The starting design was a 113-residue nanobody, modelled against helices and loops of a bacterial methylated-DNA-[protein]-cysteine S-methyltransferase DNA binding domain-containing protein.

Target sequence: MVSYFSNNTSLENRALQIWQVLIGFSYDRKITTYGEIADILGYKGAGTMDRQLGHILHFCSQNKLPPLSVLVVNAETGLPGDGFDSIGDLHKSREKVFNYDWFNLMPPTPEQFAQSWSVAEENDFNI

Starting nanobody: DVQLQASGGGSVQAGGSLRLSCVASQNISSFYSTGWYRQVPGSQRERVALILFGDIKYAGSVEGRFTISRDNAKNSIYLQMNNLKPEDSAVYYCRASSDDSYWGQGTQVTVSS

Predicted structure:
Amino acid sequence: MVSYFSNNTSLENRALQIWQVLIGFSYDRKITTYGEIADILGYKGAGTMDRQLGHILHFCSQNKLPPLSVLVVNAETGLPGDGFDSIGDLHKSREKVFNYDWFNLMPPTPEQFAQSWSVAEENDFNI
Amino acid sequence: DVQLQASGGGSVQAGGSLRLSCVASQNISSFYSTGWYRQVPGSQRERVALILFGDIKYAGSVEGRFTISRDNAKNSIYLQMNNLKPEDSAVYYCRASSDDSYWGQGTQVTVSS
């Protein structure tokens, strides 16, 4: 009765997969890159991780959690991708992430990530 | 406070083209969502085109005719509108979103038959 991410490749499942890496890096106070995450998780090529990180961003924002996605930067710029560098102070956001006890938090389910994404999409439809 | 300035509206004949522009007062790279909406008086504002984390979506009525783009270097969002129809006549509003949402003031598009 085990399941594998290689057989469950939706955006919300990939968001959970990435979440698991990032909470460990938060514990170690580590900033990471898109490339490093892709290498760890066996992702090929294309920098299409932004939608998966977007699920994490929306989940954190909607649940008043620190913005875990600010730990991920582009290796060439050293900055988060478009929309992930937060409107606020990037340093302060990272300190909130590093100081949060992520291992005490029950990990979100793919369904919760999918719901958070749907809420954000509905807000863009319902002005 | 972020301000969005929309422009490029006007009057054209059916089949014509217009290009709408929206300039932001701050770095547009801070927004994960940018889009164009339109409203006819007495109706709800409807989404025309959206860029969400690089993913582009269009209303079915404009797909194939309209193209949304953004240029972070110019802090601008564009809507290229081709093969315009009278039913495209509306006030067009740009929007940029992060934790908060910001709206442009609107630009009128009028398409005559």
């Amino acid at each position: 009765m085990v399941s594998y991410f290689s057989n469950n490749t939706s955006l919300e499942n990939r968001a959970l997969q990435i979440w698991q890496v990032l909470i460990g890096f938060s514990y170690d106070r580590k900033i990471t890159t898109y490339g490093e995450i892709a290498d760890i998780l066996g992702y090929k090529g294309a920098g299409t991780m932004d939608r998966q990180l977007g699920h994490i961003l929306h989940f954190c924002s909607q649940n008043k959690l620190p913005p875990l996605s600010v730990l991920v930067v582009n290796a060439e710029t050293g900055l988060p991708g478009d929309g992930f560098d937060s409107i606020g102070d990037l340093h302060k956001s990272r300190e909130k992430v590093f100081n949060y006890d992520w291992f005490n938090l029950m990990p979100p389910t793919p369904e919760q990530f999918a719901q958070s994404w749907s809420v954000a999409e509905e807000n863009d439809f319902n002005i | 406070d972020v301000q969005l300035q929309a422009s490029g509206g006007g009057s054209v004949q059916a089949g014509g083209s217009l290009r709408l522009s929206c300039v932001a007062s701050q770095n547009i790279s801070s927004f994960y969502s940018t889009g164009w909406y339109r409203q006819v008086p007495g109706s709800q504002r409807e989404r025309v085109a959206l860029i969400l984390f690089g993913d582009i979506k269009y209303a079915g009525s404009v797909e194939g005719r309209f193209t949304i783009s953004r240029d972070n270097a110019k802090n601008s969002i564009y809507l290229q509108m081709n093969n315009l129809k009278p039913e495209d006549s509306a006030v067009y509003y740009c929007r940029a979103s992060s934790d908060d949402s910001y709206w442009g003031q609107g630009t009128q598009v009028t398409v005559s038959s």

Nothing was measured: the structures were predicted, and each effect on binding reflects a model's assessment of the interface.

In CDR1, Ser29 made a backbone-to-backbone hydrogen bond with target Gly83, and Tyr32 lay against target Leu57, His58 and Gly83. Phe53 of CDR2 sat among target Gly54, Leu57, His58, Phe84 and Trp117. The nanobody's Ser33, Tyr37 and Arg95 converged on target Asp124, while framework side chains covered target Phe125 and Ile127. Each variant was built from and compared with the template, the best design up to that point.

The first variant changed serine 29 to tyrosine and serine 33 to methionine, both in CDR1, and underperformed in silico. The serines had hydrogen-bonded to target Gly83 and Asp124, respectively. Methionine cannot supply that side-chain bond, a possible cause, but the model found no reliable placement to inspect.

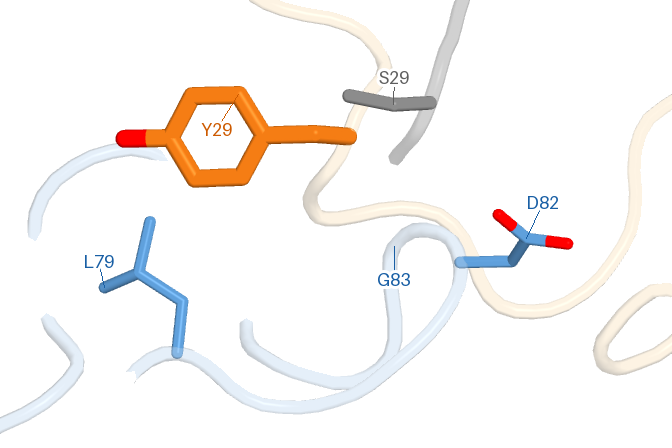
Serine 29 to tyrosine near target Leu79, Asp82 and Gly83, with the old side chain gray, the new one orange and target residues blue. Throughout, dashed lines are the polar contacts of just the one model drawn; some don't hold up in repeat predictions, and the text doesn't count them.

Replacing phenylalanine 31 with leucine in CDR1 and phenylalanine 53 with glutamine in CDR2 was predicted to impair binding. Phe31 had only grazed the target, whereas Phe53 had occupied a largely hydrophobic patch. Polar glutamine therefore seemed the likelier culprit, although the new pose was uncertain.

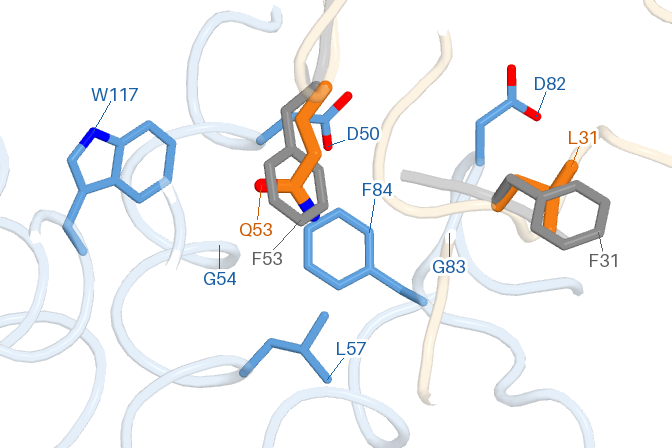
Phenylalanine 53 to glutamine and phenylalanine 31 to leucine, overlaid on the template's pose near target Leu57, Gly83, Phe84 and Trp117.

With tyrosine 32 changed to glutamine and CDR2 lysine 57 to arginine, computed binding went down. Lys57 had scarcely reached target Glu121, so removing the ring from target Leu57 and His58 probably mattered more. The complex could not be modelled with confidence.

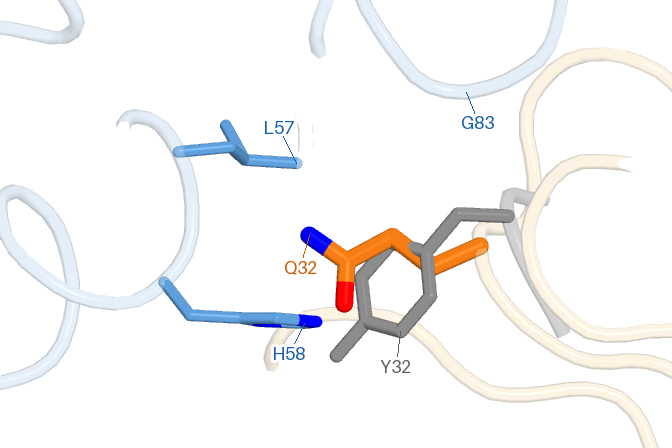
Tyrosine 32 to glutamine, overlaid on the template's pose beside target Leu57, His58 and Gly83.

Changing phenylalanine 53 to leucine and CDR3 arginine 95 to serine lowered predicted affinity. Leucine kept hydrophobic character, but serine could not reproduce the arginine's salt bridge to target Asp124. With no dependable pose, the two effects remained unresolved, and the starting design stayed the template.

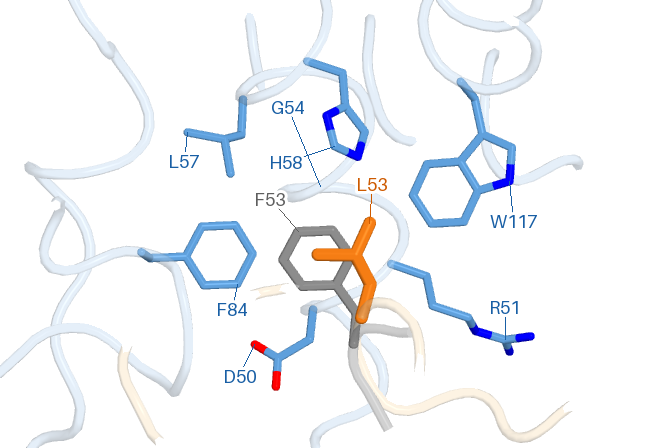
Phenylalanine 53 to leucine, overlaid on the template's pose among target Leu57, His58, Phe84 and Trp117.

A variant changing serine 30 to alanine in CDR1 and leucine 52 to histidine in CDR2 far outperformed the template in silico. Ala30, like the serine, hardly met the target. Leu52 had rested on target Trp117; histidine kept that contact and also packed against and hydrogen-bonded to target His58. Framework Arg47 gained a bond to the backbone of target Glu121. A polar ring plausibly suited this mixed surface, though neither replacement was tested alone. Both were carried forward.

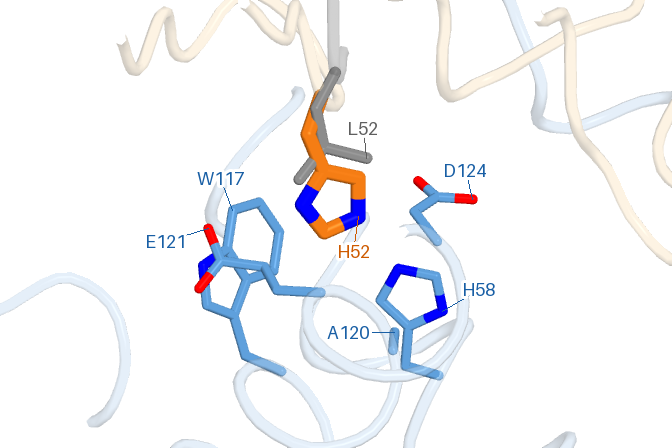
Leucine 52 to histidine, with target His58, Trp117, Ala120, Glu121 and Asp124.

Changing tyrosine 32 to serine and serine 33 to glutamate made the nanobody less likely to bind, by the model. Ser32 only brushed target Leu57 and His58. Glu33 bonded to the backbone of target Glu121 but put a negative charge beside target Asp124, the serine's former partner, and the nanobody's Arg95 and Ser97 lost hydrogen bonds to that aspartate. Poorer packing and repulsion may both have contributed.

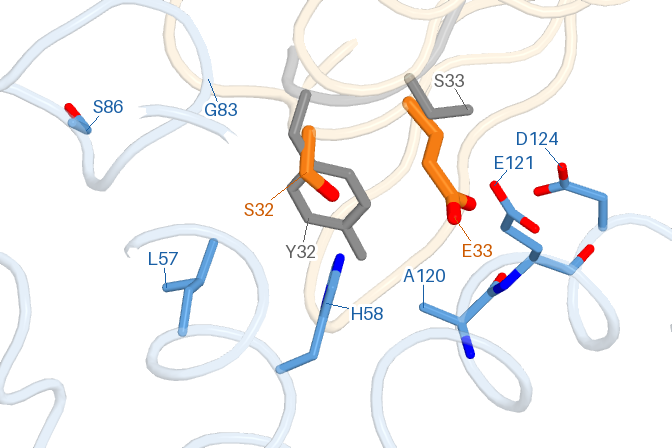
Tyrosine 32 to serine and serine 33 to glutamate, with target Leu57, His58, Glu121 and Asp124.

Computed binding stayed about level when serine 29 went to histidine and CDR2 aspartate 55 to tyrosine. His29 kept the backbone bond to target Gly83 and added contacts along target Pro80 to Asp82. Tyr55 still leaned on target Arg51 and removed a like charge near target Glu121. Framework contacts lost at Tyr37 and Arg47 may have offset these gains, and neither replacement was kept.

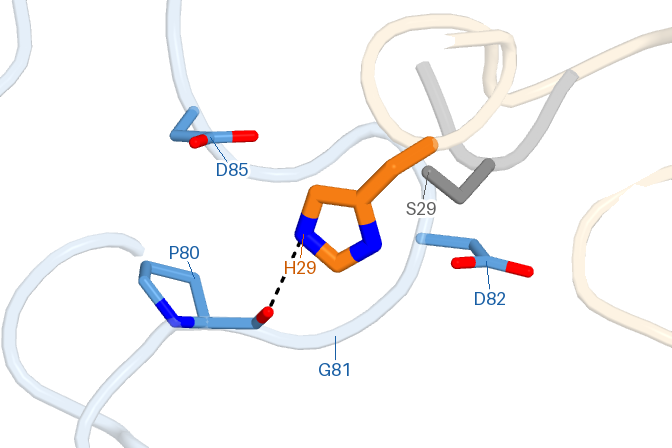
Serine 29 to histidine beside target Pro80, Gly81, Asp82 and Asp85.

Changing tyrosine 32 to phenylalanine and phenylalanine 53 to isoleucine gave much higher predicted affinity. Phe32 still lay on target Leu57 and His58, suggesting that the hydroxyl was dispensable. The smaller Ile53 kept target Gly54, Phe84 and Trp117, reached target Asp50 and gave up its other neighbours. Meanwhile Ser29 gained backbone bonds to target Phe84 and Asp85, and the nanobody's Asn27 also bonded to that aspartate. Reduced bulk may have let CDR1 settle along this loop. The pair entered the template with the credit shared.

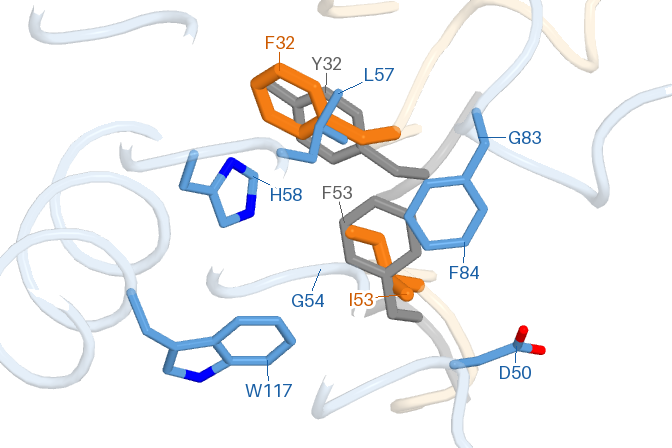
Phenylalanine 53 to isoleucine and tyrosine 32 to phenylalanine, with target Asp50, Leu57, His58, Phe84 and Trp117.

Taking serine 29 to threonine and serine 33 to phenylalanine was predicted to impair binding severely. Thr29 bonded to target Asp82 instead of pairing with the backbone of target Gly83 to Asp85, and its neighbours Asn27 and Ala30 lost loop contacts. Phe33 traded the hydrogen bond to target Asp124 for packing. Either loss could have been responsible.

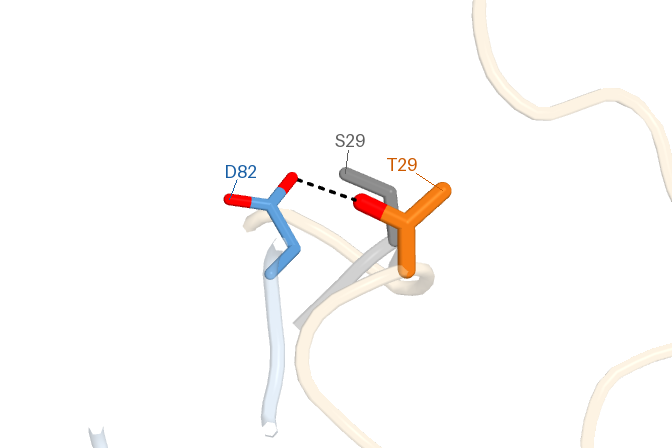
Serine 29 to threonine near target Asp82, with the template overlaid on the variant's pose.

On its own, serine 29 to proline sent computed binding sharply down. No trustworthy pose emerged. Proline lacks both a backbone amide hydrogen and a hydroxyl, and it constrains the chain, so it probably disrupted the pairing with target Gly83 to Asp85.

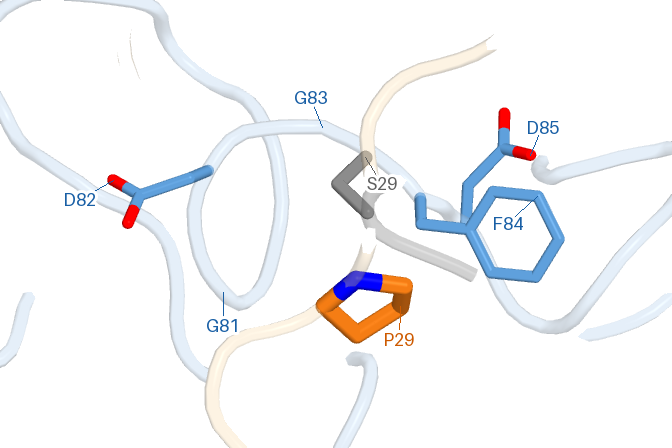
Serine 29 to proline beside the target loop from Gly81 to Asp85.

The variant changing phenylalanine 32 to leucine and lysine 57 to arginine underperformed badly in silico. The nanobody shifted, with Leu32 touching target Gly83 and Phe84 as well as Leu57 and His58. Arg57 kept the salt bridge that lysine now made to target Glu121 and reached target Phe125 and Ile127, while framework Tyr37 and Arg45 lost their hold on that isoleucine. The new contacts apparently did not compensate for the displaced ones.

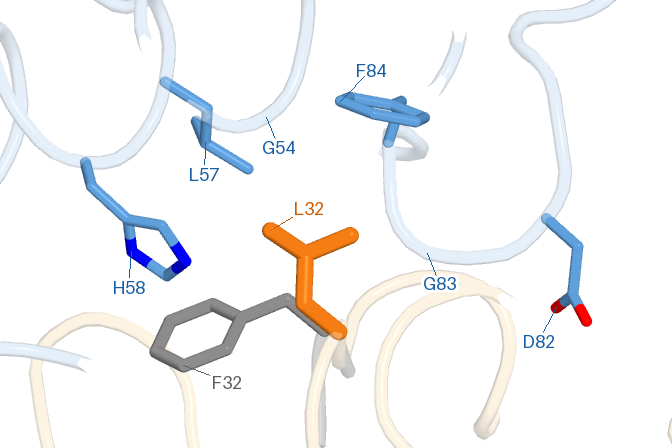
Phenylalanine 32 to leucine among target Leu57, His58, Gly83 and Phe84.

After CDR1 glutamine 26 was changed to arginine and serine 33 to asparagine, predicted affinity was far lower. Arg26 made fuller contact with target Ile87, but Asn33 touched target Asp124 without hydrogen bonding. The nanobody's His52 also lost its bond to that aspartate, and Arg95 its bonds to the backbone of target Asn123 and Asn126. This suggested that a larger side chain at 33 disturbed the polar network.

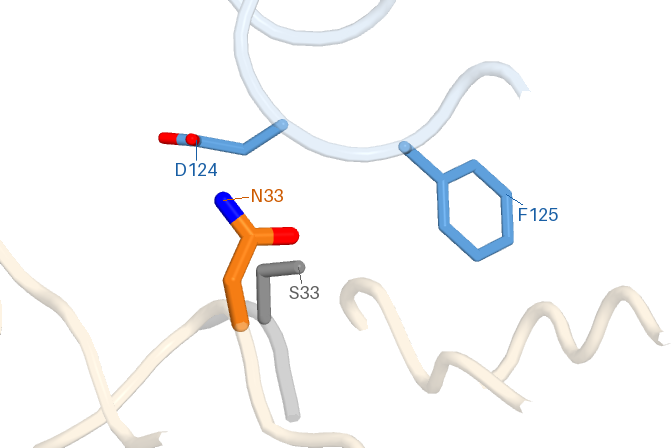
Serine 33 to asparagine beside target Asp124 and Phe125.

Changing phenylalanine 31 to serine and aspartate 55 to glutamate left the design much less likely to bind, by the model. In this template Phe31 rested on target Ile87 and Asp55 formed a salt bridge with target Arg51. Serine removed hydrophobic surface and glutamate lengthened the acid, but the pose was too uncertain to show which mattered.

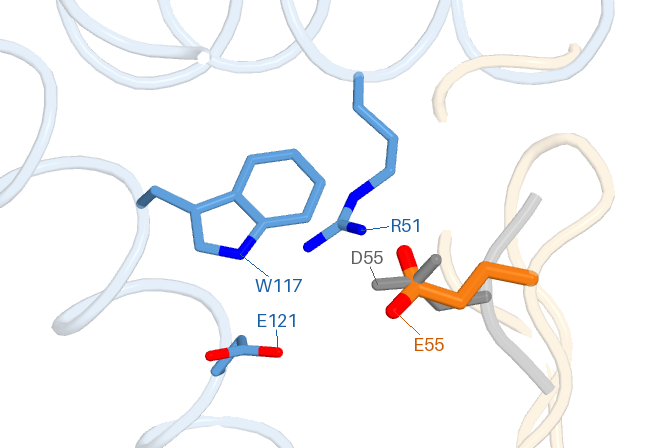
Aspartate 55 to glutamate, overlaid on the template's pose near target Arg51, Trp117 and Glu121.

With alanine 30 returned to serine and CDR3 aspartate 99 changed to leucine, computed binding fell steeply. Leucine could not keep the hydrogen bond to target Ser61. Ser30 retained target Asp85 and Ile87 but lost Ser86, and neighbouring Phe31 came away from target Ile87. Either site might have accounted for the drop.

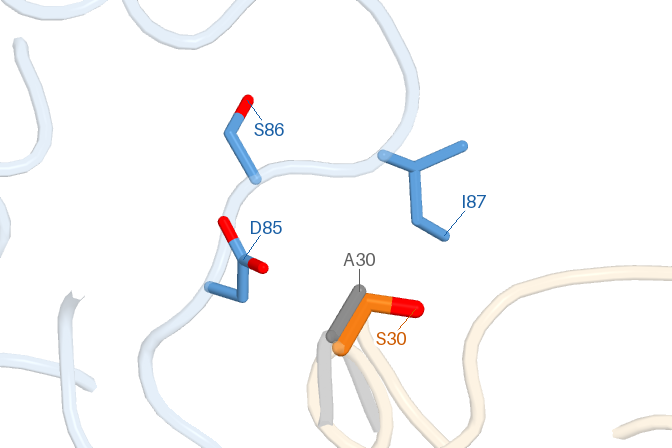
Alanine 30 to serine beside target Asp85, Ser86 and Ile87.

A single CDR2 replacement, glycine 54 to glutamate, was predicted to improve binding. Glycine had made no consistent contact, whereas glutamate lay against target Asp50 and Arg51 and formed a salt bridge with the arginine. These gains apparently outweighed the like charge of Asp50 and a lost bond from the nanobody's Arg95 to target Asn126. Glu54 joined the template.

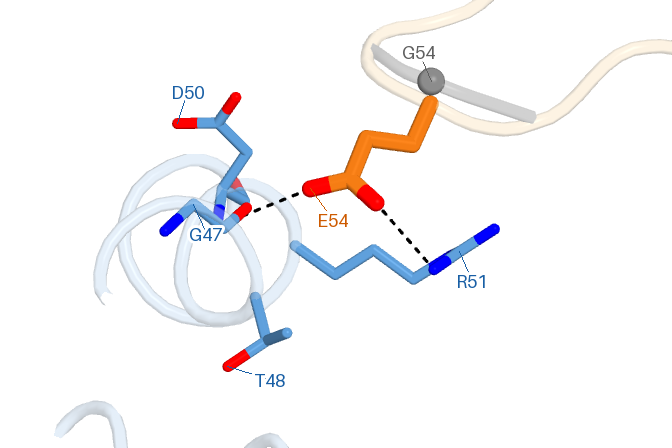
Glycine 54 to glutamate, with target Gly47, Thr48, Asp50 and Arg51.

Phenylalanine 32 to leucine, this time alone, made predicted affinity much lower. The model could not place the variant reliably. Since leucine is also hydrophobic, the result suggested that target Leu57 and His58 were better matched by a flat aromatic ring.

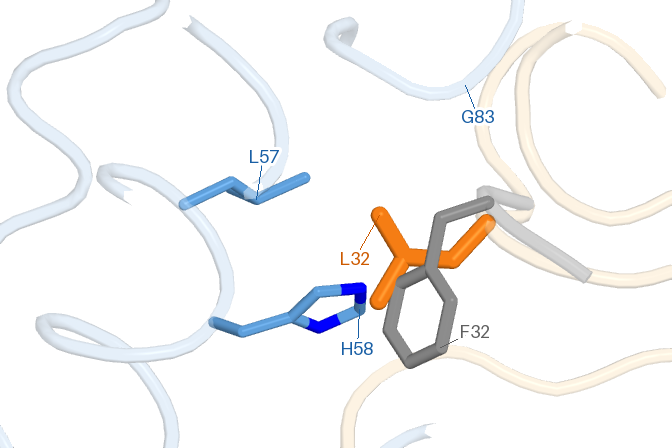
Phenylalanine 32 to leucine beside target Leu57, His58 and Gly83.

The best design carried serine 30 to alanine, tyrosine 32 to phenylalanine, leucine 52 to histidine, phenylalanine 53 to isoleucine and glycine 54 to glutamate. It far outperformed the starting nanobody in silico, and its interface was predicted with confidence.

Final nanobody: DVQLQASGGGSVQAGGSLRLSCVASQNISAFFSTGWYRQVPGSQRERVALIHIEDIKYAGSVEGRFTISRDNAKNSIYLQMNNLKPEDSAVYYCRASSDDSYWGQGTQVTVSS

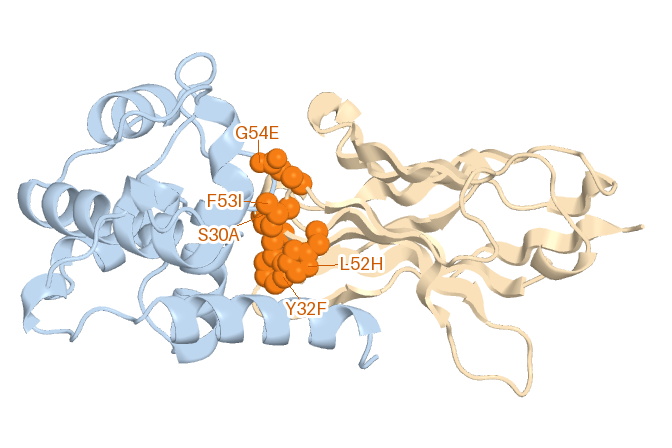
The final complex, with the target pale blue, the nanobody pale orange and side chains that differ from the start as orange spheres.

Overall, the predictions favored a binder whose CDR1 paired backbone to backbone with target Gly83 to Asp85 through Ser29, with Ala30 and Phe31 against target Ile87. They favored an aromatic ring at 32 and a small hydrogen-bond donor at 33 facing target Asp124, although Ser33 was never replaced alone. In CDR2, the preferred combination was a polar ring at 52, a compact hydrophobic side chain at 53, and acids at 54 and 55 beside target Arg51. The best design also kept Arg95 and Asp99 as hydrogen-bonding partners, and framework Tyr37, Arg45 and Trp103 around target Ile127.

The clearest things to avoid, by the model, were proline at 29 and leucine at 32, each tested alone. Paired replacements also argued against enlarging Ser33, removing the ring at 32 in other ways, or gaining contacts at the expense of the loop pairing and framework packing.